# Substitutions in a nanobody against a Chloroflexota 4-vinyl reductase

The starting design was a nanobody (VHH) that lay against a largely helical surface of a 4-vinyl reductase from Chloroflexota, using its framework as well as its CDRs. All structures and changes in binding described here were computed, not measured.

Target: MTSTPRDVAESGQLAYAFPNKMGRILLLAMEEVMGQNGLMAILNLANLRHLQGRYPPNNFDLDFLFDDVSRLFTALDEMYGPRGGRSLALRIGRACFRFGIKDFGPMLGVADLAFRVVPLEMKIRIGLEVSAEVFNRFSDHRVRLGEDEEYLLWVVDRCGVCWGRETAAPSCHATVGFLQEGLYWVSGGRNFEVEEVACIAAGDETCTVQIGRQPVD

Starting nanobody: QVQLQESGGGLVQPGGSLRLSCAASGFTLRDYMIYWVRQAPEKGLEWVSTITEGFGSTYYKDSVKGRFTVSRDNAKNTLYLQMNSLKPEDAAQYYCATVGLFDDQFRSYRGQGTQVTVSS

Here is the predicted structure of the unmutated complex.
């Protein structure tokens, strides 16, 4: 297997980042799930007190570091244990999708009658491709799509969610939640199997999420 | 300003061929998924085909597989739908459409359509 781009110094940037807009969405999602007091406690534990009451501006500047994101999710696990942290991260990921759709634009694009007649599997592929392009165009997060006989695959080669973490098992629960909610939204209310089966924080070369081709409901 | 404009429709006999064009302006076609839909008189919209961004993987409704081919000319910022072995049931108004992130918002766009008529 050939080495990936992440084994090479790639830019004049001091660190990899998400745009401020995505950092803002994350904090709004955390506030929705945990309340303001819960978020303030997590920001304190993550050594990110400067964000208390001062969410990132709503712009595309690459200033919300991967390290900031991963410290937030680490703090969830520290405060609530791995099962509690996972549950919260899943819900936070779902909320990130909902704020992302709201903040980037209305549902008008996918509510168009022409899109409604697209077959379900193609809606999913379109939704996944749009989502991957957003991360690749506007952040240092790097996503490619794949598939095998049973699954569509969301493959992350440079992951801001688990950046710098070392974990015993896949830890990108917010990614799973984000994809769960995105699939629910693009399908008009259907749920799909979504499972992270490889994770860079767990020692794998990529973070890989399997997505079922058929709804489970 | 984002626009899609279809052309190339017309009257053809069963078994004939037509090539539809979808000219894009205000955005780079290659960076977005584009799909074709059609609507016959007094019928609902029906998906026909999709071409993905970048590499350009193509997908087709089963009833048109092997007869229709979608392609893209990046230099002309234009998508084509080559329709061969046309059948009466293919007669419809054909639209190209896209959905995606335009600037920082999710948007969808669709052209005005071009009419395909198949008569013996």
């Amino acid at each position: 297997m050939t080495s990936t781009p992440r084994d090479v110094a790639e830019s004049g940037q001091l660190a990899y980042a998400f745009p401020n807009k995505m950092g803002r969405i994350l904090l709004l999602a955390m506030e929705e799930v945990m309340g303001q007091n819960g978020l303030m406690a997590i920001l304190n534990l993550a050594n990110l007190r400067h964000l208390q009451g001062r969410y990132p501006p709503n712009n595309f500047d690459l200033d919300f570091l991967f390290d900031d994101v991963s410290r937030l999710f680490t703090a969830l696990d520290e405060m609530y244990g791995p099962r509690g942290g996972r549950s919260l991260a899943l819900r936070i990921g779902r909320a990130c999708f909902r704020f992302g759709i709201k903040d980037f634009g209305p549902m008008l694009g996918v509510a168009d009658l022409a899109f409604r007649v697209v077959p379900l599997e193609m809606k999913i592929r379109i939704g996944l491709e749009v989502s991957a392009e957003v991360f690749n165009r506007f952040s240092d997060h790097r996503v490619r799509l794949g598939e095998d006989e049973e699954y569509l695959l969301w493959v992350v080669d440079r992951c801001g969610v688990c950046w710098g973490r070392e974990t015993a098992a896949p830890s990108c629960h917010a990614t799973v939640g984000f994809l769960q909610e995105g699939l629910y939204w693009v399908s008009g209310g259907r749920n799909f199997e979504v499972e992270e089966v490889a994770c860079i924080a767990a020692g794998d070369e990529t973070c890989t999420v399997q997505i079922g081709r058929q709804p489970v409901d | 300003q984002v626009q899609l404009q279809e052309s190339g429709g017309g009257l053809v006999q069963p078994g004939g061929s037509l090539r539809l064009s979808c000219a894009a302006s205000g955005f780079t076609l290659r960076d977005y998924m584009i799909y074709w839909v059609r609507q016959a008189p007094e019928k609902g919209l029906e998906w026909v085909s999709t071409i993905t961004e970048g590499f350009g993987s193509t997908y087709y409704k089963d009833s048109v597989k092997g007869r229709f081919t979608v392609s893209r000319d990046n230099a002309k910022n234009t998508l084509y739908l080559q329709m061969n072995s046309l059948k009466p049931e293919d007669a419809a108004q054909y639209y190209c459409a896209t959905v995606g992130l335009f600037d920082d918002q999710f948007r969808s766009y669709r052209g005005q359509g071009t009419q395909v008529t198949v008569s013996s």

Numbering is sequential along each chain and follows no antibody scheme. The nanobody's Y35, V37, L45 and W47 covered a hydrophobic stretch of the target from L113 to P119, while its T50 and Y59 rested on target M122. Binder M33 lay against target I126 and E129, with binder E53 nearby. From CDR3, L101 reached target V134 and F138, and F106 met target F104 and V130.

Each mutant was built on and compared with the current lead, initially this design.

## G100→M/D104→Q

In CDR3, G100 only grazed target V130, and D104 brushed target F60 and F104. The prediction was that this pair would weaken binding.

No reliable pose emerged, so the contacts could not explain the loss or assign it to either substitution.

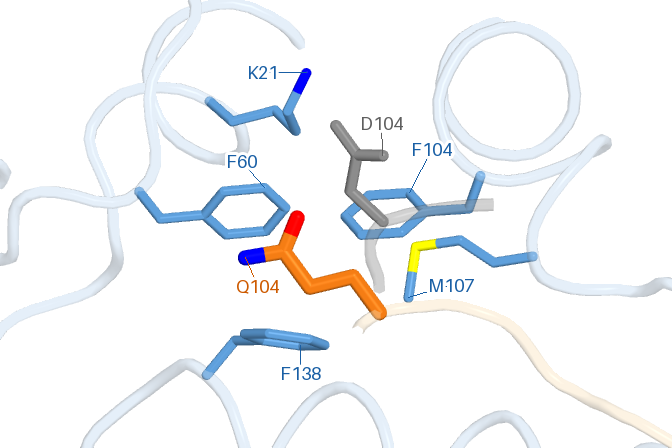
D104→Q near target K21, F60, F104, M107 and F138, with the old side chain gray, the new one orange and target residues blue. Throughout, dashed lines are the polar contacts of just the one model drawn; the description keeps to bonds found in a majority of the models.

## D104→K

This substitution reversed the charge of binder D104, at the fringe of target F60 and F104. The mutant was expected to grip about as tightly as the current lead and was not kept.

The lysine leaned on target F138, but binder L45 lost target V117 and binder S108 lost target G109. The gain and losses may have cancelled.

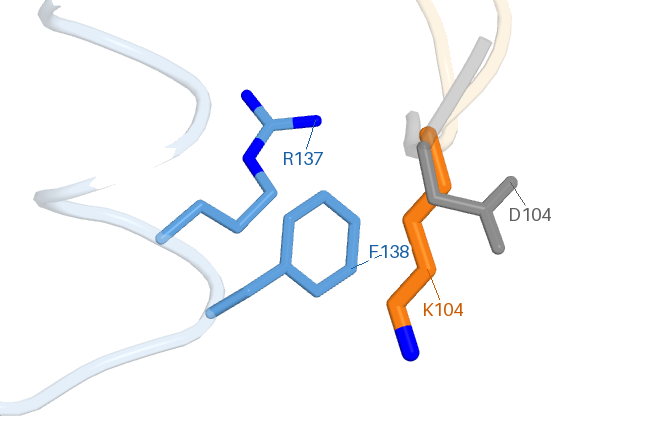
D104→K beside target R137 and F138, with the old binder laid onto the new pose.

## M33→G/T50→I

Binder M33, which lay on target I126 and E129, lost its side chain, while binder T50, on target M122, became isoleucine. This mutant probably bound less strongly, according to the calculation.

It could not be placed with confidence. Glycine may have left a gap over target I126, though the isoleucine could also have been responsible.

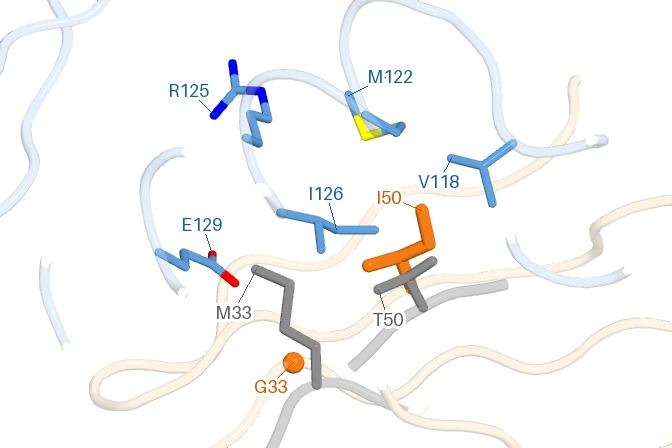
M33→G/T50→I with target V118, M122, R125, I126 and E129.

## Y35→S/T50→I

Here the same isoleucine over target M122 accompanied a serine in place of binder Y35, whose ring covered target A114, F115 and V118. As modelled, the pair made binding far weaker.

The pose was again uncertain. Stripping an aromatic ring from a hydrophobic patch was a plausible cause, but neither substitution was tested alone.

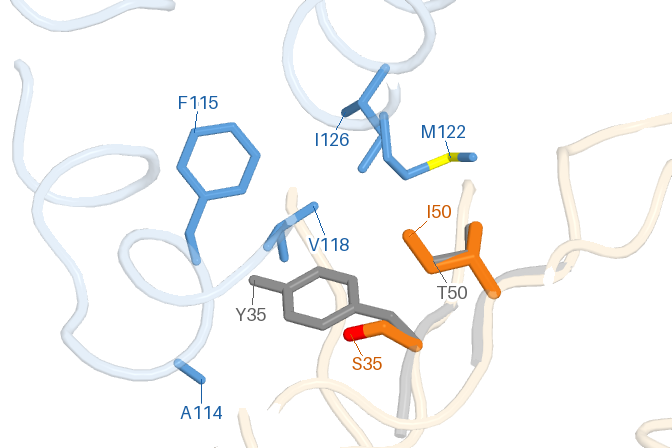
Y35→S/T50→I laid onto the earlier design's pose, with target A114, F115, V118, M122 and I126.

## G100→W

Binder G100, scarcely in contact with target V130, became tryptophan. The predicted grip was looser than the current lead's.

There was no dependable pose to inspect. Both mutants with a large residue here had fared worse, suggesting that the loop lacked room or needed glycine's backbone freedom.

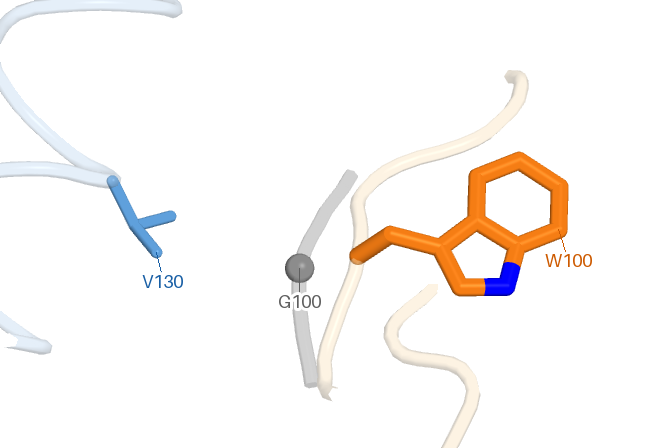
G100→W laid onto the earlier design's pose, beside target V130.

## M33→T/E53→S

Binder M33 lay against target I126 and E129, and binder E53 held its carboxylate close to that same glutamate. With threonine and serine in their places, the mutant was predicted to bind more strongly and became the current lead.

Both new residues hydrogen-bonded to target E129, and T33 still touched target I126. Binder Y35 also reached that isoleucine, and binder S108 met target D112. Trading charge repulsion for hydroxyl partners probably helped, although the shares of the two substitutions could not be separated.

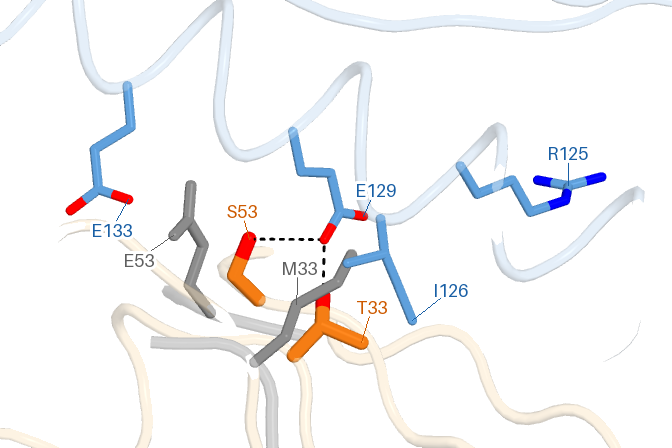
M33→T/E53→S with target R125, I126, E129 and E133.

## F106→I

In the current lead, binder F106 sat among target F104, G105, V130 and W185, with a main-chain hydrogen bond to the backbone of F104. Isoleucine made computed binding far stronger and was carried forward.

It preserved that bond and the packing against target F104 and V130, and added target L108. Nearby, binder L101 gained target E133 and R137, and the backbone of binder D103 bonded to that arginine. Some packing on target R125, I126 and F138 was lost. The smaller, branched side chain seemed to let CDR3 seat better as a whole.

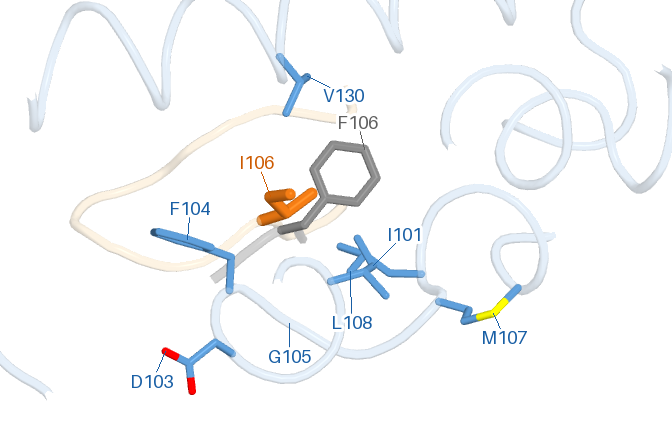
F106→I among target I101, F104, G105, M107, L108 and V130.

## S108→N

Binder S108 rested against target D112. With asparagine there, the nanobody was expected to hold more loosely than the current lead.

The asparagine still touched target D112, and the contacts offered no explanation for the loss.

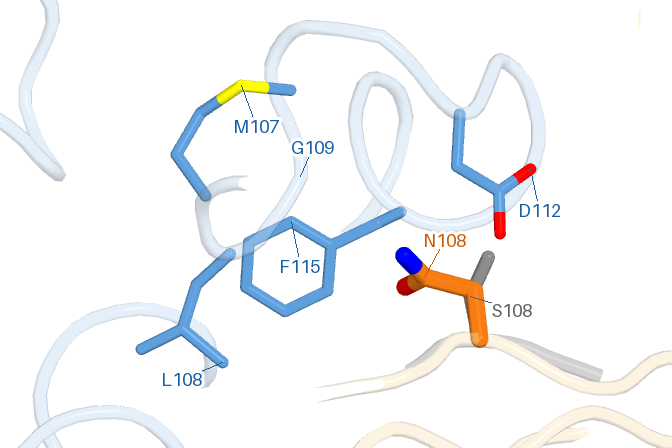
S108→N with target M107, L108, G109, D112 and F115.

## I106→Y

Tyrosine replaced binder I106, which nestled against target F104, L108 and V130 and bonded to the F104 backbone. The mutant was predicted to bind far less strongly.

The tyrosine made no stable contact, and the pose shifted. Binder W47 gained target M122, but binder T33, L45 and T50 lost their packing on target I126, V117 and M122, respectively. Taken with phenylalanine, this suggested a site poorly shaped for aromatic rings.

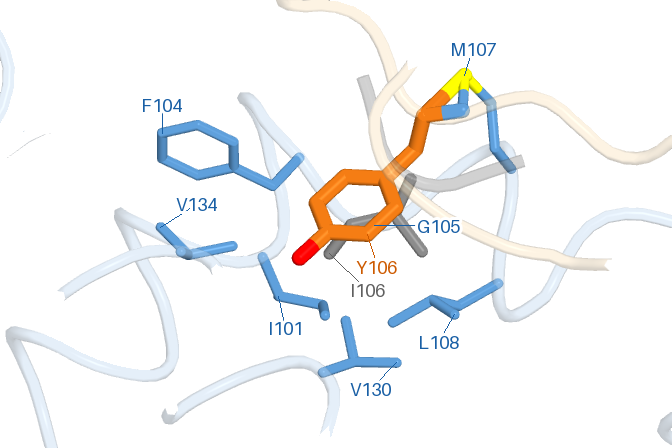
I106→Y among target I101, F104, L108, V130 and V134.

## A97→I

Binder A97, at the base of CDR3, only just reached target A114. In the model, isoleucine made binding much weaker.

It did pack against that alanine, but the nanobody moved. Binder S53 lost its bond to target E129, and binder T33 and V99 came away from target I126 and F115, although binder Y59 gained target R125. The added bulk probably acted as a wedge.

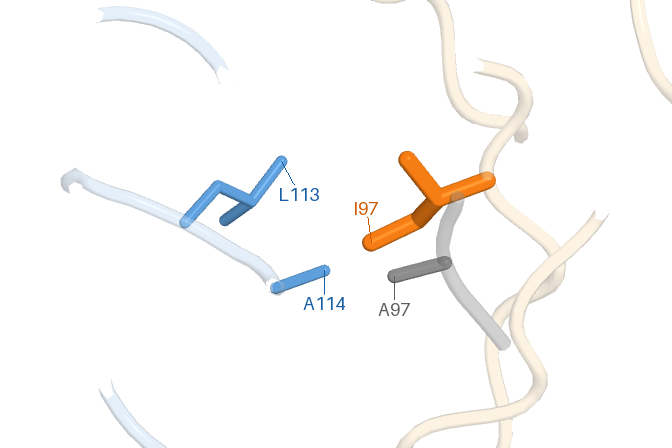
A97→I beside target L113 and A114.

## D103→F

Binder D103 hydrogen-bonded to target R137 through its backbone. With phenylalanine there, the computed grip was about the same, and the current lead stood.

The backbone bond survived, while binder D104 replaced binder L101 against target F138. The aspartate's charge was apparently dispensable, despite the nearby arginine.

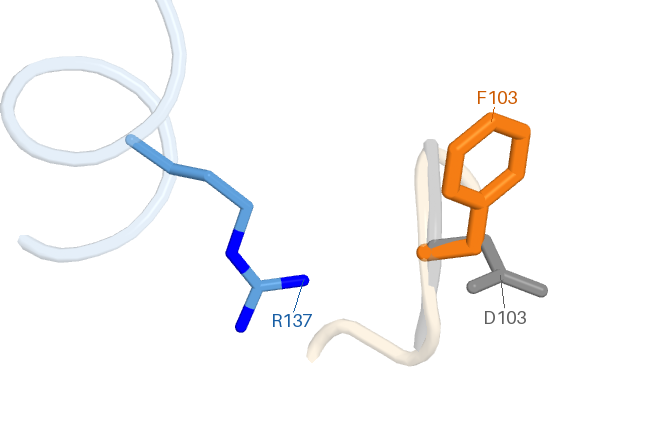
D103→F beside target R137.

## S108→F

An aromatic ring replaced the small binder S108 next to target D112. This mutant was predicted to bind about as strongly as the current lead and was set aside.

The ring touched target D112 and F115, and the backbone of binder L101 bonded to target E133, but binder I106 lost target L108. Since phenylalanine was tolerated, size alone was unlikely to explain the asparagine result.

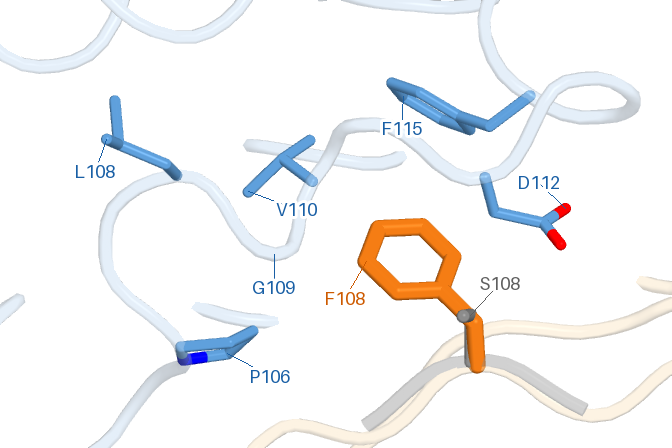
S108→F with target P106, L108, G109, V110, D112 and F115.

## T33→H

Binder T33 touched target I126 and hydrogen-bonded to target E129. On this prediction, histidine would make binding far weaker.

It kept both interactions and also pressed against target E129, but binder S53 lost its bond to that glutamate and binder L45 left target A114. The ring may have made its own contacts at the expense of the wider fit.

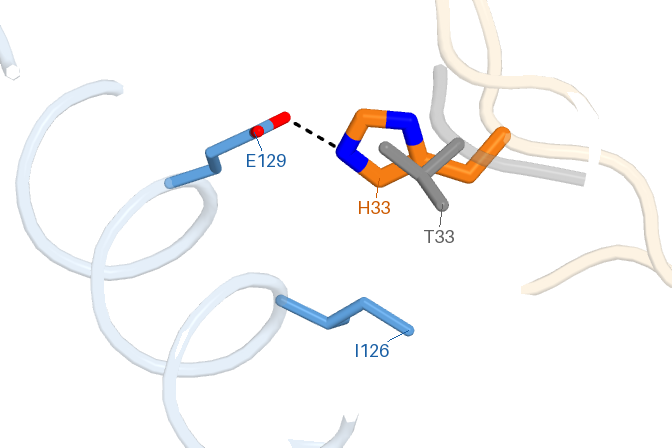
T33→H with target I126 and E129.

## D103→G

This substitution removed the side chain of binder D103, whose backbone bonded to target R137. The mutant was expected to grip more tightly and became the current lead.

The backbone bond remained. Binder D104 settled on target F138 and binder S108 hydrogen-bonded to target D112, while binder Q105 lost a bond to the backbone of the target's own D103. Phenylalanine had removed the charge without benefit, so glycine's small size or flexibility was the likelier cause.

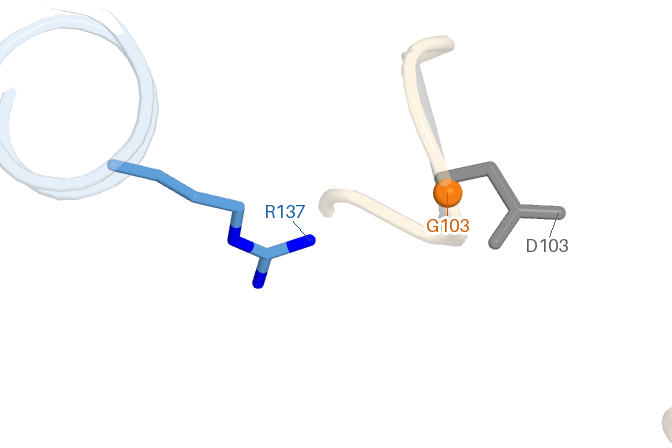
D103→G beside target R137.

## Y59→W

Binder Y59, in CDR2, lay on target M122. The tryptophan mutant was modelled as binding about equally well and was not carried forward.

The larger ring spanned target M122 and R125, binder F55 reached target R125 and L128, and the backbone of binder G54 bonded to target E129. In exchange, binder Y35, S53 and D104 lost their contacts with target I126, E129 and F138, respectively, which looked like an even trade.

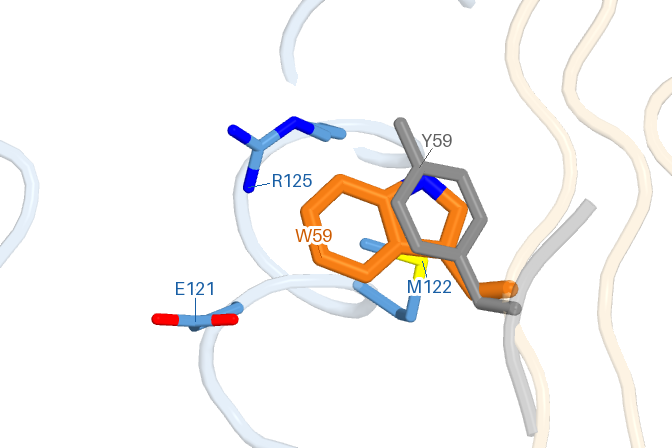
Y59→W with target E121, M122 and R125.

## D31→M

Binder D31, in CDR1, made only glancing contact with target E129. Methionine left predicted binding essentially unchanged, and the aspartate stayed.

The new side chain was just as peripheral, probably too far out for its chemistry to matter.

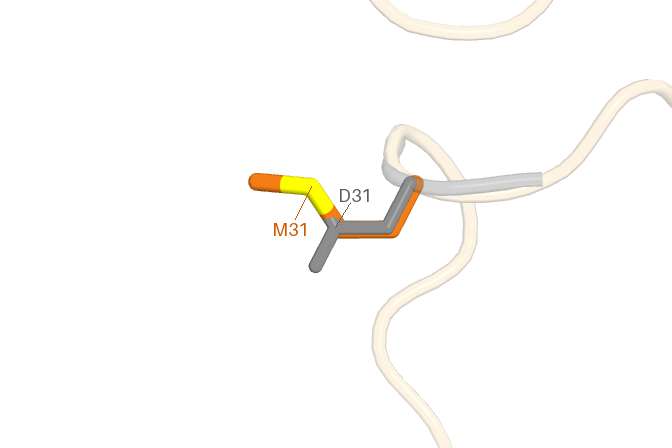
D31→M, with no target residue close enough to be drawn.

## S53→P

Binder S53 hydrogen-bonded to target E129. Once it became proline, the modelled grip was looser than the current lead's.

Proline still touched the glutamate but had neither a hydroxyl nor a backbone NH to offer, which likely accounted for the loss.

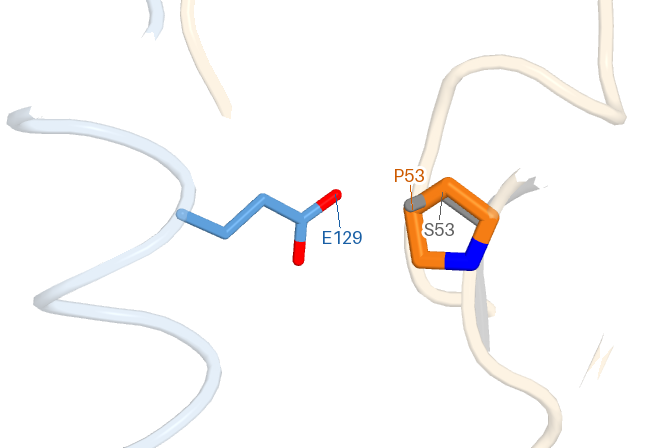
S53→P beside target E129.

## The lead with M33→T/E53→S/D103→G/F106→I

The best design of the series carried these four substitutions. It was predicted to bind far more strongly than the start, with a confidently modelled interface.

Final nanobody: QVQLQESGGGLVQPGGSLRLSCAASGFTLRDYTIYWVRQAPEKGLEWVSTITSGFGSTYYKDSVKGRFTVSRDNAKNTLYLQMNSLKPEDAAQYYCATVGLFGDQIRSYRGQGTQVTVSS

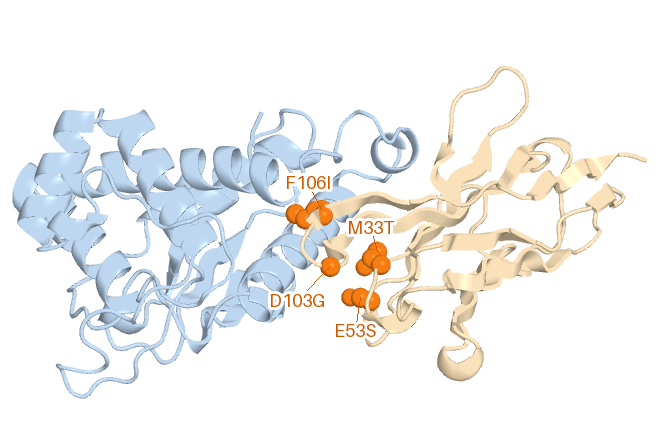
The final complex, with the target pale blue, the binder pale orange and side chains that differ from the start as orange spheres.

## What this target wants from a binder

The predictions favored hydrophobic cover for the target's L113 to M122 stretch, supplied by binder Y35, V37, L45, W47, T50, Y59 and V99, though most of these were never varied alone. Around target E129 they favored small hydrogen-bond donors, threonine at binder position 33 and serine at 53, over a pairing that put acid next to acid.

In CDR3, they preferred a branched aliphatic residue at 106, against target F104, L108 and V130, and glycine at 103, whose backbone engaged target R137. Binder L101 lay along the target helix from E133 to F138, and binder S108 offered a hydroxyl to target D112.

On the binder, the predictions argued against aromatic rings at 106, bulk at 97 or 100, histidine at 33, proline at 53, asparagine at 108 and both pairs containing T50→I. Larger side chains often added local contacts while costing others elsewhere, and every predicted improvement came with smaller residues that appeared to let the whole interface settle.